# Editing a minibinder against uracil-DNA glycosylase

Target, uracil-DNA glycosylase from *Mycobacterium bovis*: MTARPLSELVERGWAAALEPVADQVAHMGQFLRAEIAAGRRYLPAGSNVLRAFTFPFDNVRVLIVGQDPYPTPGHAVGLSFSVAPDVRPWPRSLANIFDEYTADLGYPLPSNGDLTPWAQRGVLLLNRVLTVRPSNPASHRGKGWEAVTECAIRALAARAAPLVAILWGRDASTLKPMLAAGNCVAIESPHPSPLSASRGFFGSRPFSRANELLVGMGAEPIDWRLP

Starting binder: MPEIVELEVDGRTYRIDAEDIKFHVLFLVDFLPASGEEEIKSIDRIIEYLERNFDEFAKTPEREKLVRELIEELKEYRRELERR

Co-folded model of the target and the binder:
Amino acid sequence: MTARPLSELVERGWAAALEPVADQVAHMGQFLRAEIAAGRRYLPAGSNVLRAFTFPFDNVRVLIVGQDPYPTPGHAVGLSFSVAPDVRPWPRSLANIFDEYTADLGYPLPSNGDLTPWAQRGVLLLNRVLTVRPSNPASHRGKGWEAVTECAIRALAARAAPLVAILWGRDASTLKPMLAAGNCVAIESPHPSPLSASRGFFGSRPFSRANELLVGMGAEPIDWRLP
Amino acid sequence: MPEIVELEVDGRTYRIDAEDIKFHVLFLVDFLPASGEEEIKSIDRIIEYLERNFDEFAKTPEREKLVRELIEELKEYRRELERR
């Protein structure tokens, strides 16, 4: 059984950027088919697994990194922290992100948790691990997604174009060596989880600070407004 | 070889790799019941379970530090909820 080429799965700039790990992407497809054959399921829906890479590689100006997809059926949509529009209540981390969004930018609270507009406007919403077994957080860690997503992050950093990386929490901060190039600037803060948000995520102003950095590097700011 | 540990919260048992305890705790916290006394009770059960089973989770210096930090973060969040 032959895996589909990257050019059929992701945006063309991403297909080129991910070429060094094309075999690993194919291997992950085999892993997921084996899970299904064993009677197990995975999230997000298969058409959404590589969804972060379906938006233009050349447009990415901000990187937001998550760990793995939400393990609750119906929530994960292939973009870090984002949920399907009909999901209520929001995961508490997402609710905290929106509290900071309103405090930082002065916009009304979004009508739903769908972050697709950010992805369309140059924010890469990337989980380090792209699949998960339902109700089993972290269950697909170490299965090979990390090599794929490291390649993605290094490819972004290797462009000469400005990149702002928003790194929430210590795990995300371990990505800084991949982002050491002079065109990359990191914004670090505690994670939006309720366990850490009061220790410096609230008041960190990541959205306006990302725009200040982008403008200072000669790039267009992000329109962060959600409907 | 992964070290499998059991985490029991609200009558459900999770069999997890001890290296992944942080992600499981973050998951539980993100999806706790609606606020109020039930949320505090669930946080208390998570804290109690981690403390009761500390030695099973904290078998290396790195995991000990991680589990201690998680317990302290949970206690601080509990205090925040009490102030509401």

All structures and binding outcomes here are computed predictions, and none has been measured.

## Asp30→Trp

Binder Asp30, in helix 1, rests on target Pro91 and hydrogen-bonds with Arg92 and Ser93. Is tryptophan an upgrade or a downgrade?

Result: A large predicted downgrade. No reliable pose emerges, suggesting that the bulky ring cannot fit so close to the target's backbone.

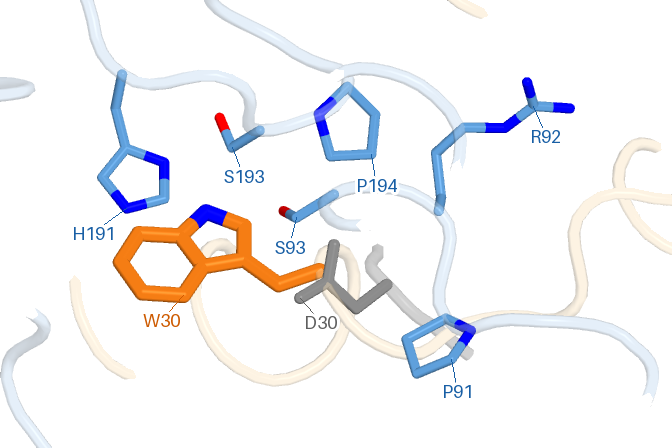
Asp30→Trp near target Pro91, Arg92 and Ser93, with the old side chain gray, the new orange and the target's residues blue. In every panel, a dashed line is a polar contact in that particular model; a bond that most other predictions lack is treated as absent in the text.

## Phe23→Gly

Binder Phe23, in helix 1, lies against target Gln67, Ala138 and Arg141. Does glycine undermine what the starting design does well?

Result: Yes, predicted binding falls sharply. The binder cannot be placed with confidence, probably because glycine removes the packing surface and destabilizes the helix.

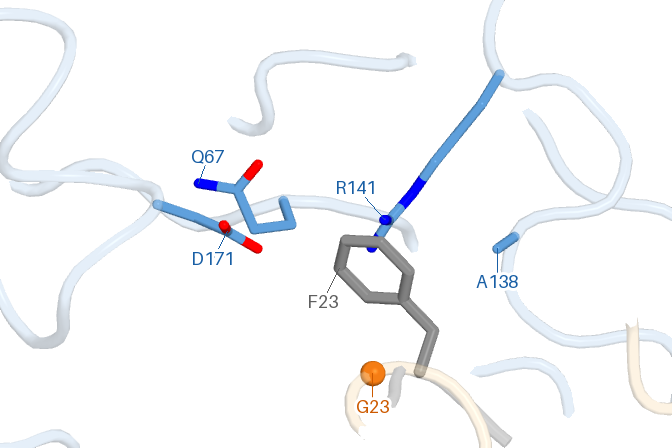
Phe23→Gly near target Gln67, Ala138 and Arg141.

## Phe27→Leu

Binder Phe27, in helix 1, touches target Pro71 and Pro137. Does leucine damage the interface?

Result: Yes, binding is expected to suffer. Leucine keeps only target Pro137, and binder Asp20, Phe23 and His24 also lose packing. The ring may bridge the two prolines better in this pose.

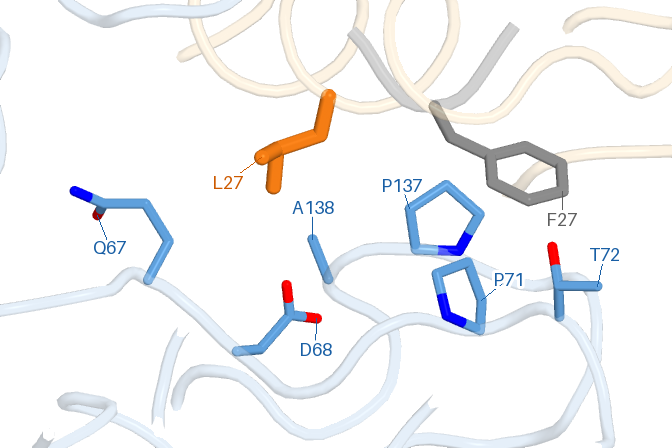
Phe27→Leu near target Pro71 and Pro137.

## Asp10→Gly/Phe27→Ile/Asp30→Ala

Binder Asp10, in a loop, has no lasting target contact. Phe27 touches the two target prolines, and Asp30 bonds with target Arg92 and Ser93. Which binds more strongly, this design or the start?

Result: This design is predicted to be stronger, and all three edits carry forward. The pose shifts: Ala30 bonds through its backbone to target Ser93 and touches Ser193, while Ile27 keeps target Pro137 and Gly10 stays clear. Binder Arg12 reaches target Pro73, and binder Tyr14 meets target Thr72 and Ser135, although a salt bridge to target Arg141 is lost. The small alanine may permit the shift, but no edit is isolated.

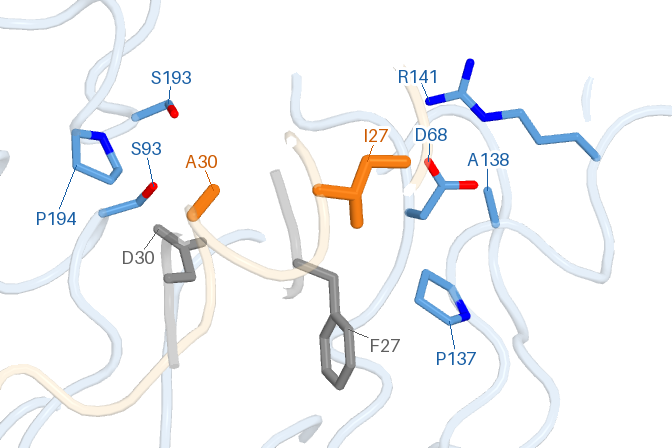
Asp30→Ala/Phe27→Ile near target Ser93, Pro137 and Ser193.

## Ala34→Arg/Leu70→Tyr/Glu80→Gln

Binder loop residue Ala34 shares a backbone hydrogen bond with target Trp90 and rests on Arg92. In helix 3, binder Leu70 and Glu80 graze target Leu195 and Ser198, respectively. Do these edits tighten or loosen the modelled complex?

Result: They loosen it greatly, leaving no dependable pose. Arginine may repel target Arg92, though either other edit could contribute.

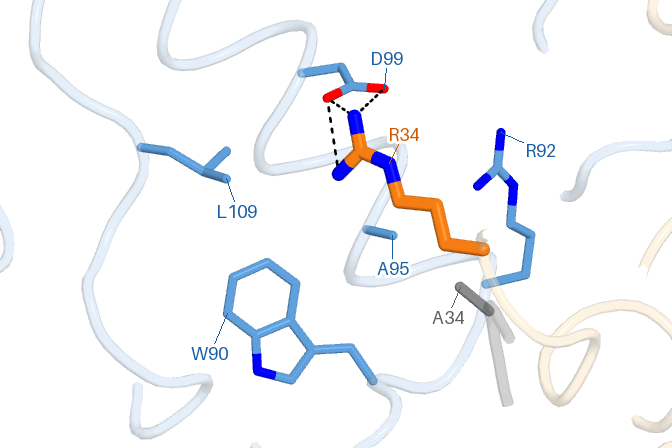
Ala34→Arg near target Trp90 and Arg92.

## Leu32→Phe/Ala34→Gln

Binder loop residues Leu32 and Ala34 pair with the backbone of target Arg92 and Trp90, respectively. Would these edits make the binder better?

Result: Probably not; it is predicted to be far worse. Both backbone bonds survive, while binder Arg15 loses a hydrogen bond to target Asn136. Such modest changes do not explain the size of the drop.

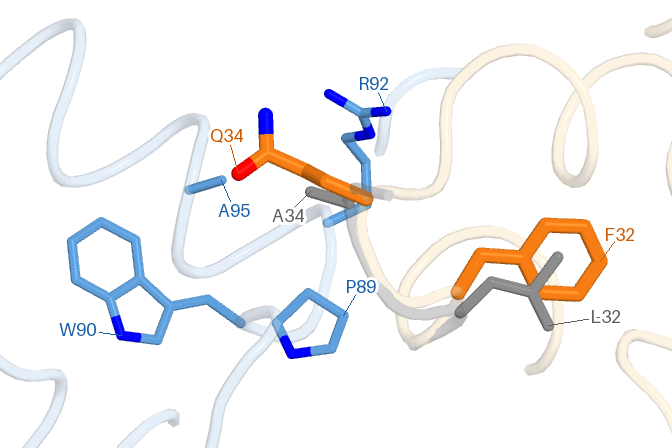
Leu32→Phe/Ala34→Gln near target Pro89, Trp90 and Arg92.

## Leu32→Val

Binder Leu32 holds target Arg92 backbone to backbone. Is valine an upgrade or a downgrade?

Result: A steep computed downgrade. Val32 only brushes target Arg92, whose backbone now bonds with binder Ala30, and binder Ser35 leaves target Pro89. Valine branches next to the backbone and may reshape the loop.

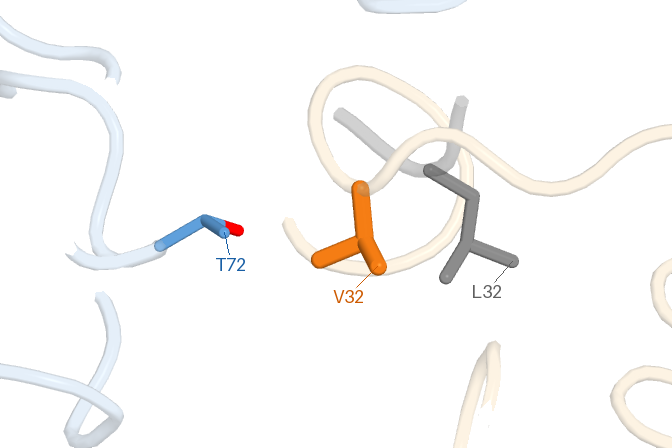
Leu32→Val with target Thr72.

## Thr13→Lys/Tyr14→Phe/Ile46→Ser

In strand 2, binder Thr13 grazes target Ser135, while Tyr14 rests on that serine and hydrogen-bonds to target Thr72. Binder Ile46, in helix 2, has no lasting target contact. Do these edits undermine the best design so far?

Result: Yes, severely in the prediction, which finds no convincing pose. Losing the tyrosine hydroxyl may matter, as may a fold weakened by serine, but the effects cannot be separated.

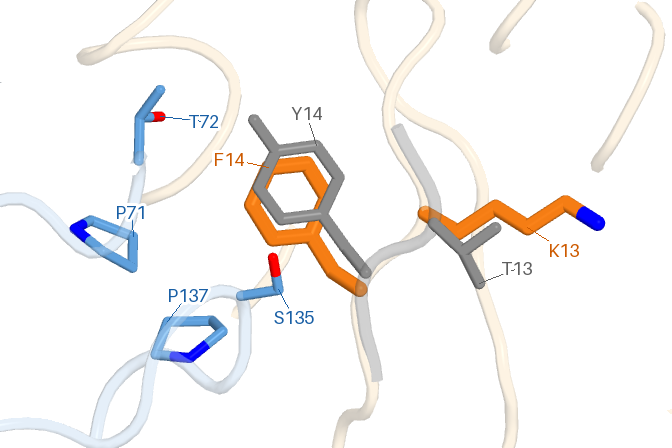
Thr13→Lys/Tyr14→Phe near target Thr72 and Ser135.

## Phe31→Gln

Binder Phe31, in helix 1, sits against target Tyr70 and Pro71. Does glutamine damage the interface?

Result: No, predicted binding improves, and the edit is kept. Gln31 retains both contacts and adds a hydrogen bond to target Thr72. The gain may come from that bond or from the easier fit of a slimmer side chain.

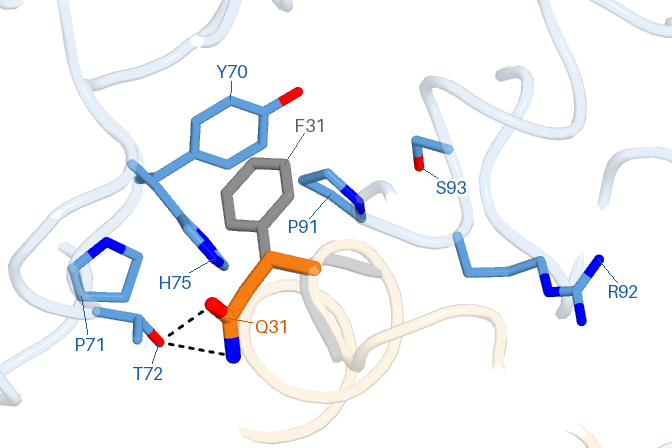
Phe31→Gln near target Tyr70, Pro71 and Thr72.

## Gln31→Trp/Glu39→Lys/Glu73→Gln

Binder Gln31 meets target Tyr70, Pro71 and Thr72. Binder Glu39 (helix 2) and Glu73 (helix 3) form salt bridges with target Arg92 and Arg199, respectively. Which binds more strongly, this design or the best so far?

Result: The best design so far, by a wide predicted margin. The edited binder has no reliable placement. Crowding by tryptophan, repulsion by lysine and the lost charge at position 73 are all plausible causes.

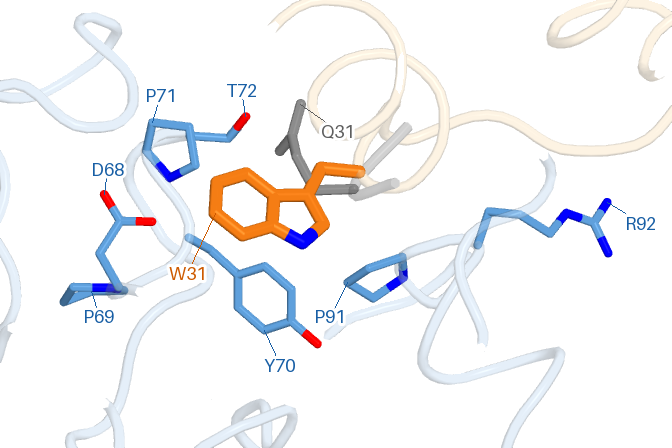
Gln31→Trp, laid onto the earlier design's pose, near target Tyr70, Pro71 and Thr72.

## Gln31→Leu/Thr60→Asn

Binder Gln31 touches target Tyr70 and Pro71 and bonds to Thr72, while binder loop residue Thr60 has no regular target partner. Do these edits tighten or loosen the modelled complex?

Result: They tighten it, and both carry forward. Leu31 keeps the packing without the hydrogen bond, and Asn60 stays off the interface. Binder Tyr14 gains target Pro71 and Pro137, although some packing is lost elsewhere. With both glutamine and leucine favored, moderate size may matter more than the bond, though Asn60 could contribute.

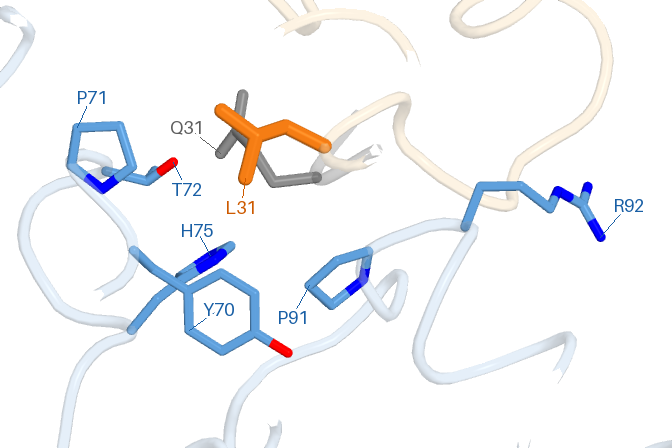
Gln31→Leu near target Tyr70, Pro71 and Thr72.

## Ile16→Phe/Arg84→Glu

Binder Ile16, in strand 2, leans on target Pro137, and the binder's terminal Arg84 lies near the like charge of target Arg92. Would these edits make the binder better?

Result: Probably not; computed binding is much poorer. Neither new residue holds a target contact, and binder Tyr14 loses target Pro71. Removing a repulsion should help, so a poorly fitting ring is the likelier, though unproven, cause.

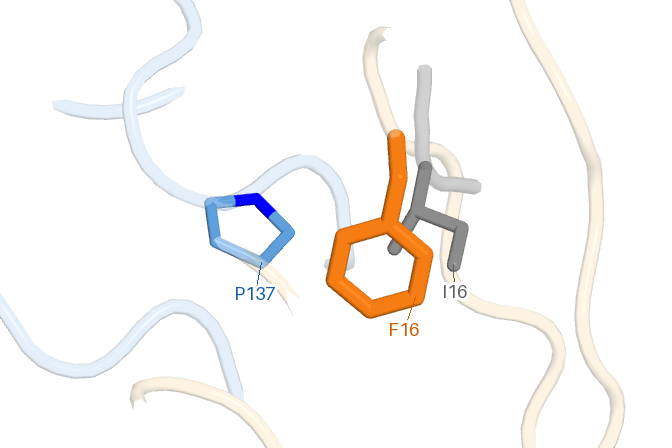
Ile16→Phe near target Pro137.

## Leu74→Glu

Binder Leu74, in helix 3, nestles against target Leu195. Is glutamate an upgrade or a downgrade?

Result: A major predicted downgrade, with no trustworthy pose. Burying a charge against a nonpolar leucine is probably too costly.

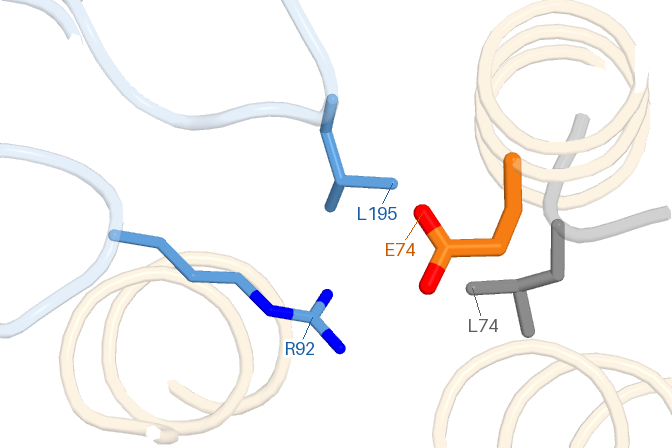
Leu74→Glu with target Arg92 and Leu195.

## Tyr14→Leu/Leu31→Phe/Tyr77→Phe

Binder Tyr14 touches target Pro71, Ser135 and Pro137 and bonds to Thr72. Binder Leu31 meets target Tyr70 and Pro71, while binder Tyr77, in helix 3, bonds to target Arg92 and rests on Pro194. Do these edits undermine the best design so far?

Result: Yes, expected binding drops heavily. Leu14 keeps only target Ser135, Phe31 retains both partners, and Phe77 touches both of its partners without the hydrogen bond. The losses at either tyrosine, or renewed bulk at position 31, could be responsible.

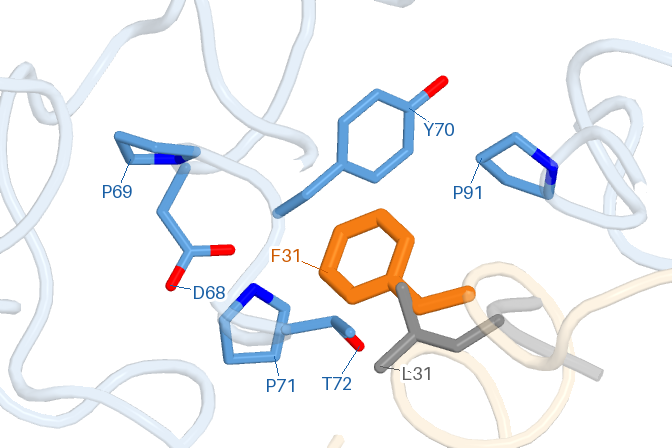
Leu31→Phe near target Tyr70 and Pro71.

## Tyr14→Phe/Leu28→Val

Binder Tyr14 bonds to target Thr72 while touching Pro71, Ser135 and Pro137. Binder Leu28, in helix 1, skims target Pro137. Do these edits damage the interface?

Result: Yes, predicted binding suffers greatly. Phe14 keeps only target Ser135, Val28 remains marginal, and several contacts around target Ser93 and Leu195 change. The hydroxyl may anchor the ring against the prolines, but Tyr14 is never edited alone.

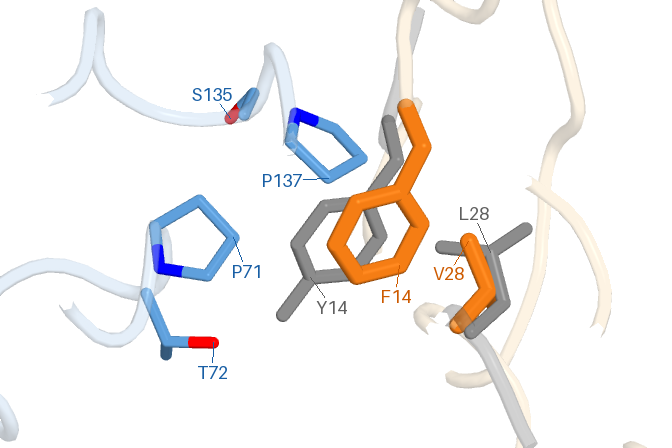
Tyr14→Phe/Leu28→Val near target Pro71, Thr72, Ser135 and Pro137.

## What does this target want from a binder?

The best design overall carries Asp10→Gly/Phe27→Ile/Asp30→Ala/Phe31→Leu/Thr60→Asn. Its interface is confidently modelled, and it is predicted to bind far better than the start.

Final binder: MPEIVELEVGGRTYRIDAEDIKFHVLILVALLPASGEEEIKSIDRIIEYLERNFDEFAKNPEREKLVRELIEELKEYRRELERR

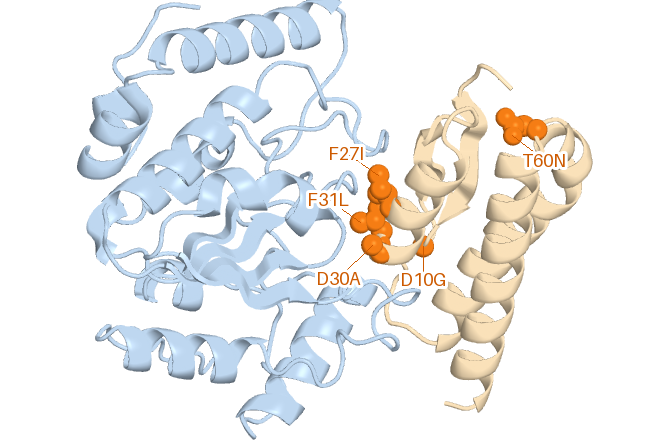
The final complex, with the target pale blue, the binder pale orange and side chains that differ from the start as orange spheres.

In helix 1, the predictions favor a ring at position 23 against target Ala138 and Arg141, a small residue at 30 beside target Ser93, and a medium side chain such as leucine at 31 against target Tyr70 and Pro71. They also favor Leu32 and Ala34 in the loop that pairs with the target's backbone, and nonpolar Leu74 against target Leu195.

Less certainly, since the evidence comes from combined edits, they favor binder Tyr14 bonding to target Thr72, binder Ile16 on target Pro137, binder Glu39 and Tyr77 beside target Arg92, and binder Glu73 opposite target Arg199.

On the binder, they argue against glycine at 23, tryptophan at 30, valine at 32 and glutamate at 74, and probably against large rings at 31 or added positive charge near target Arg92.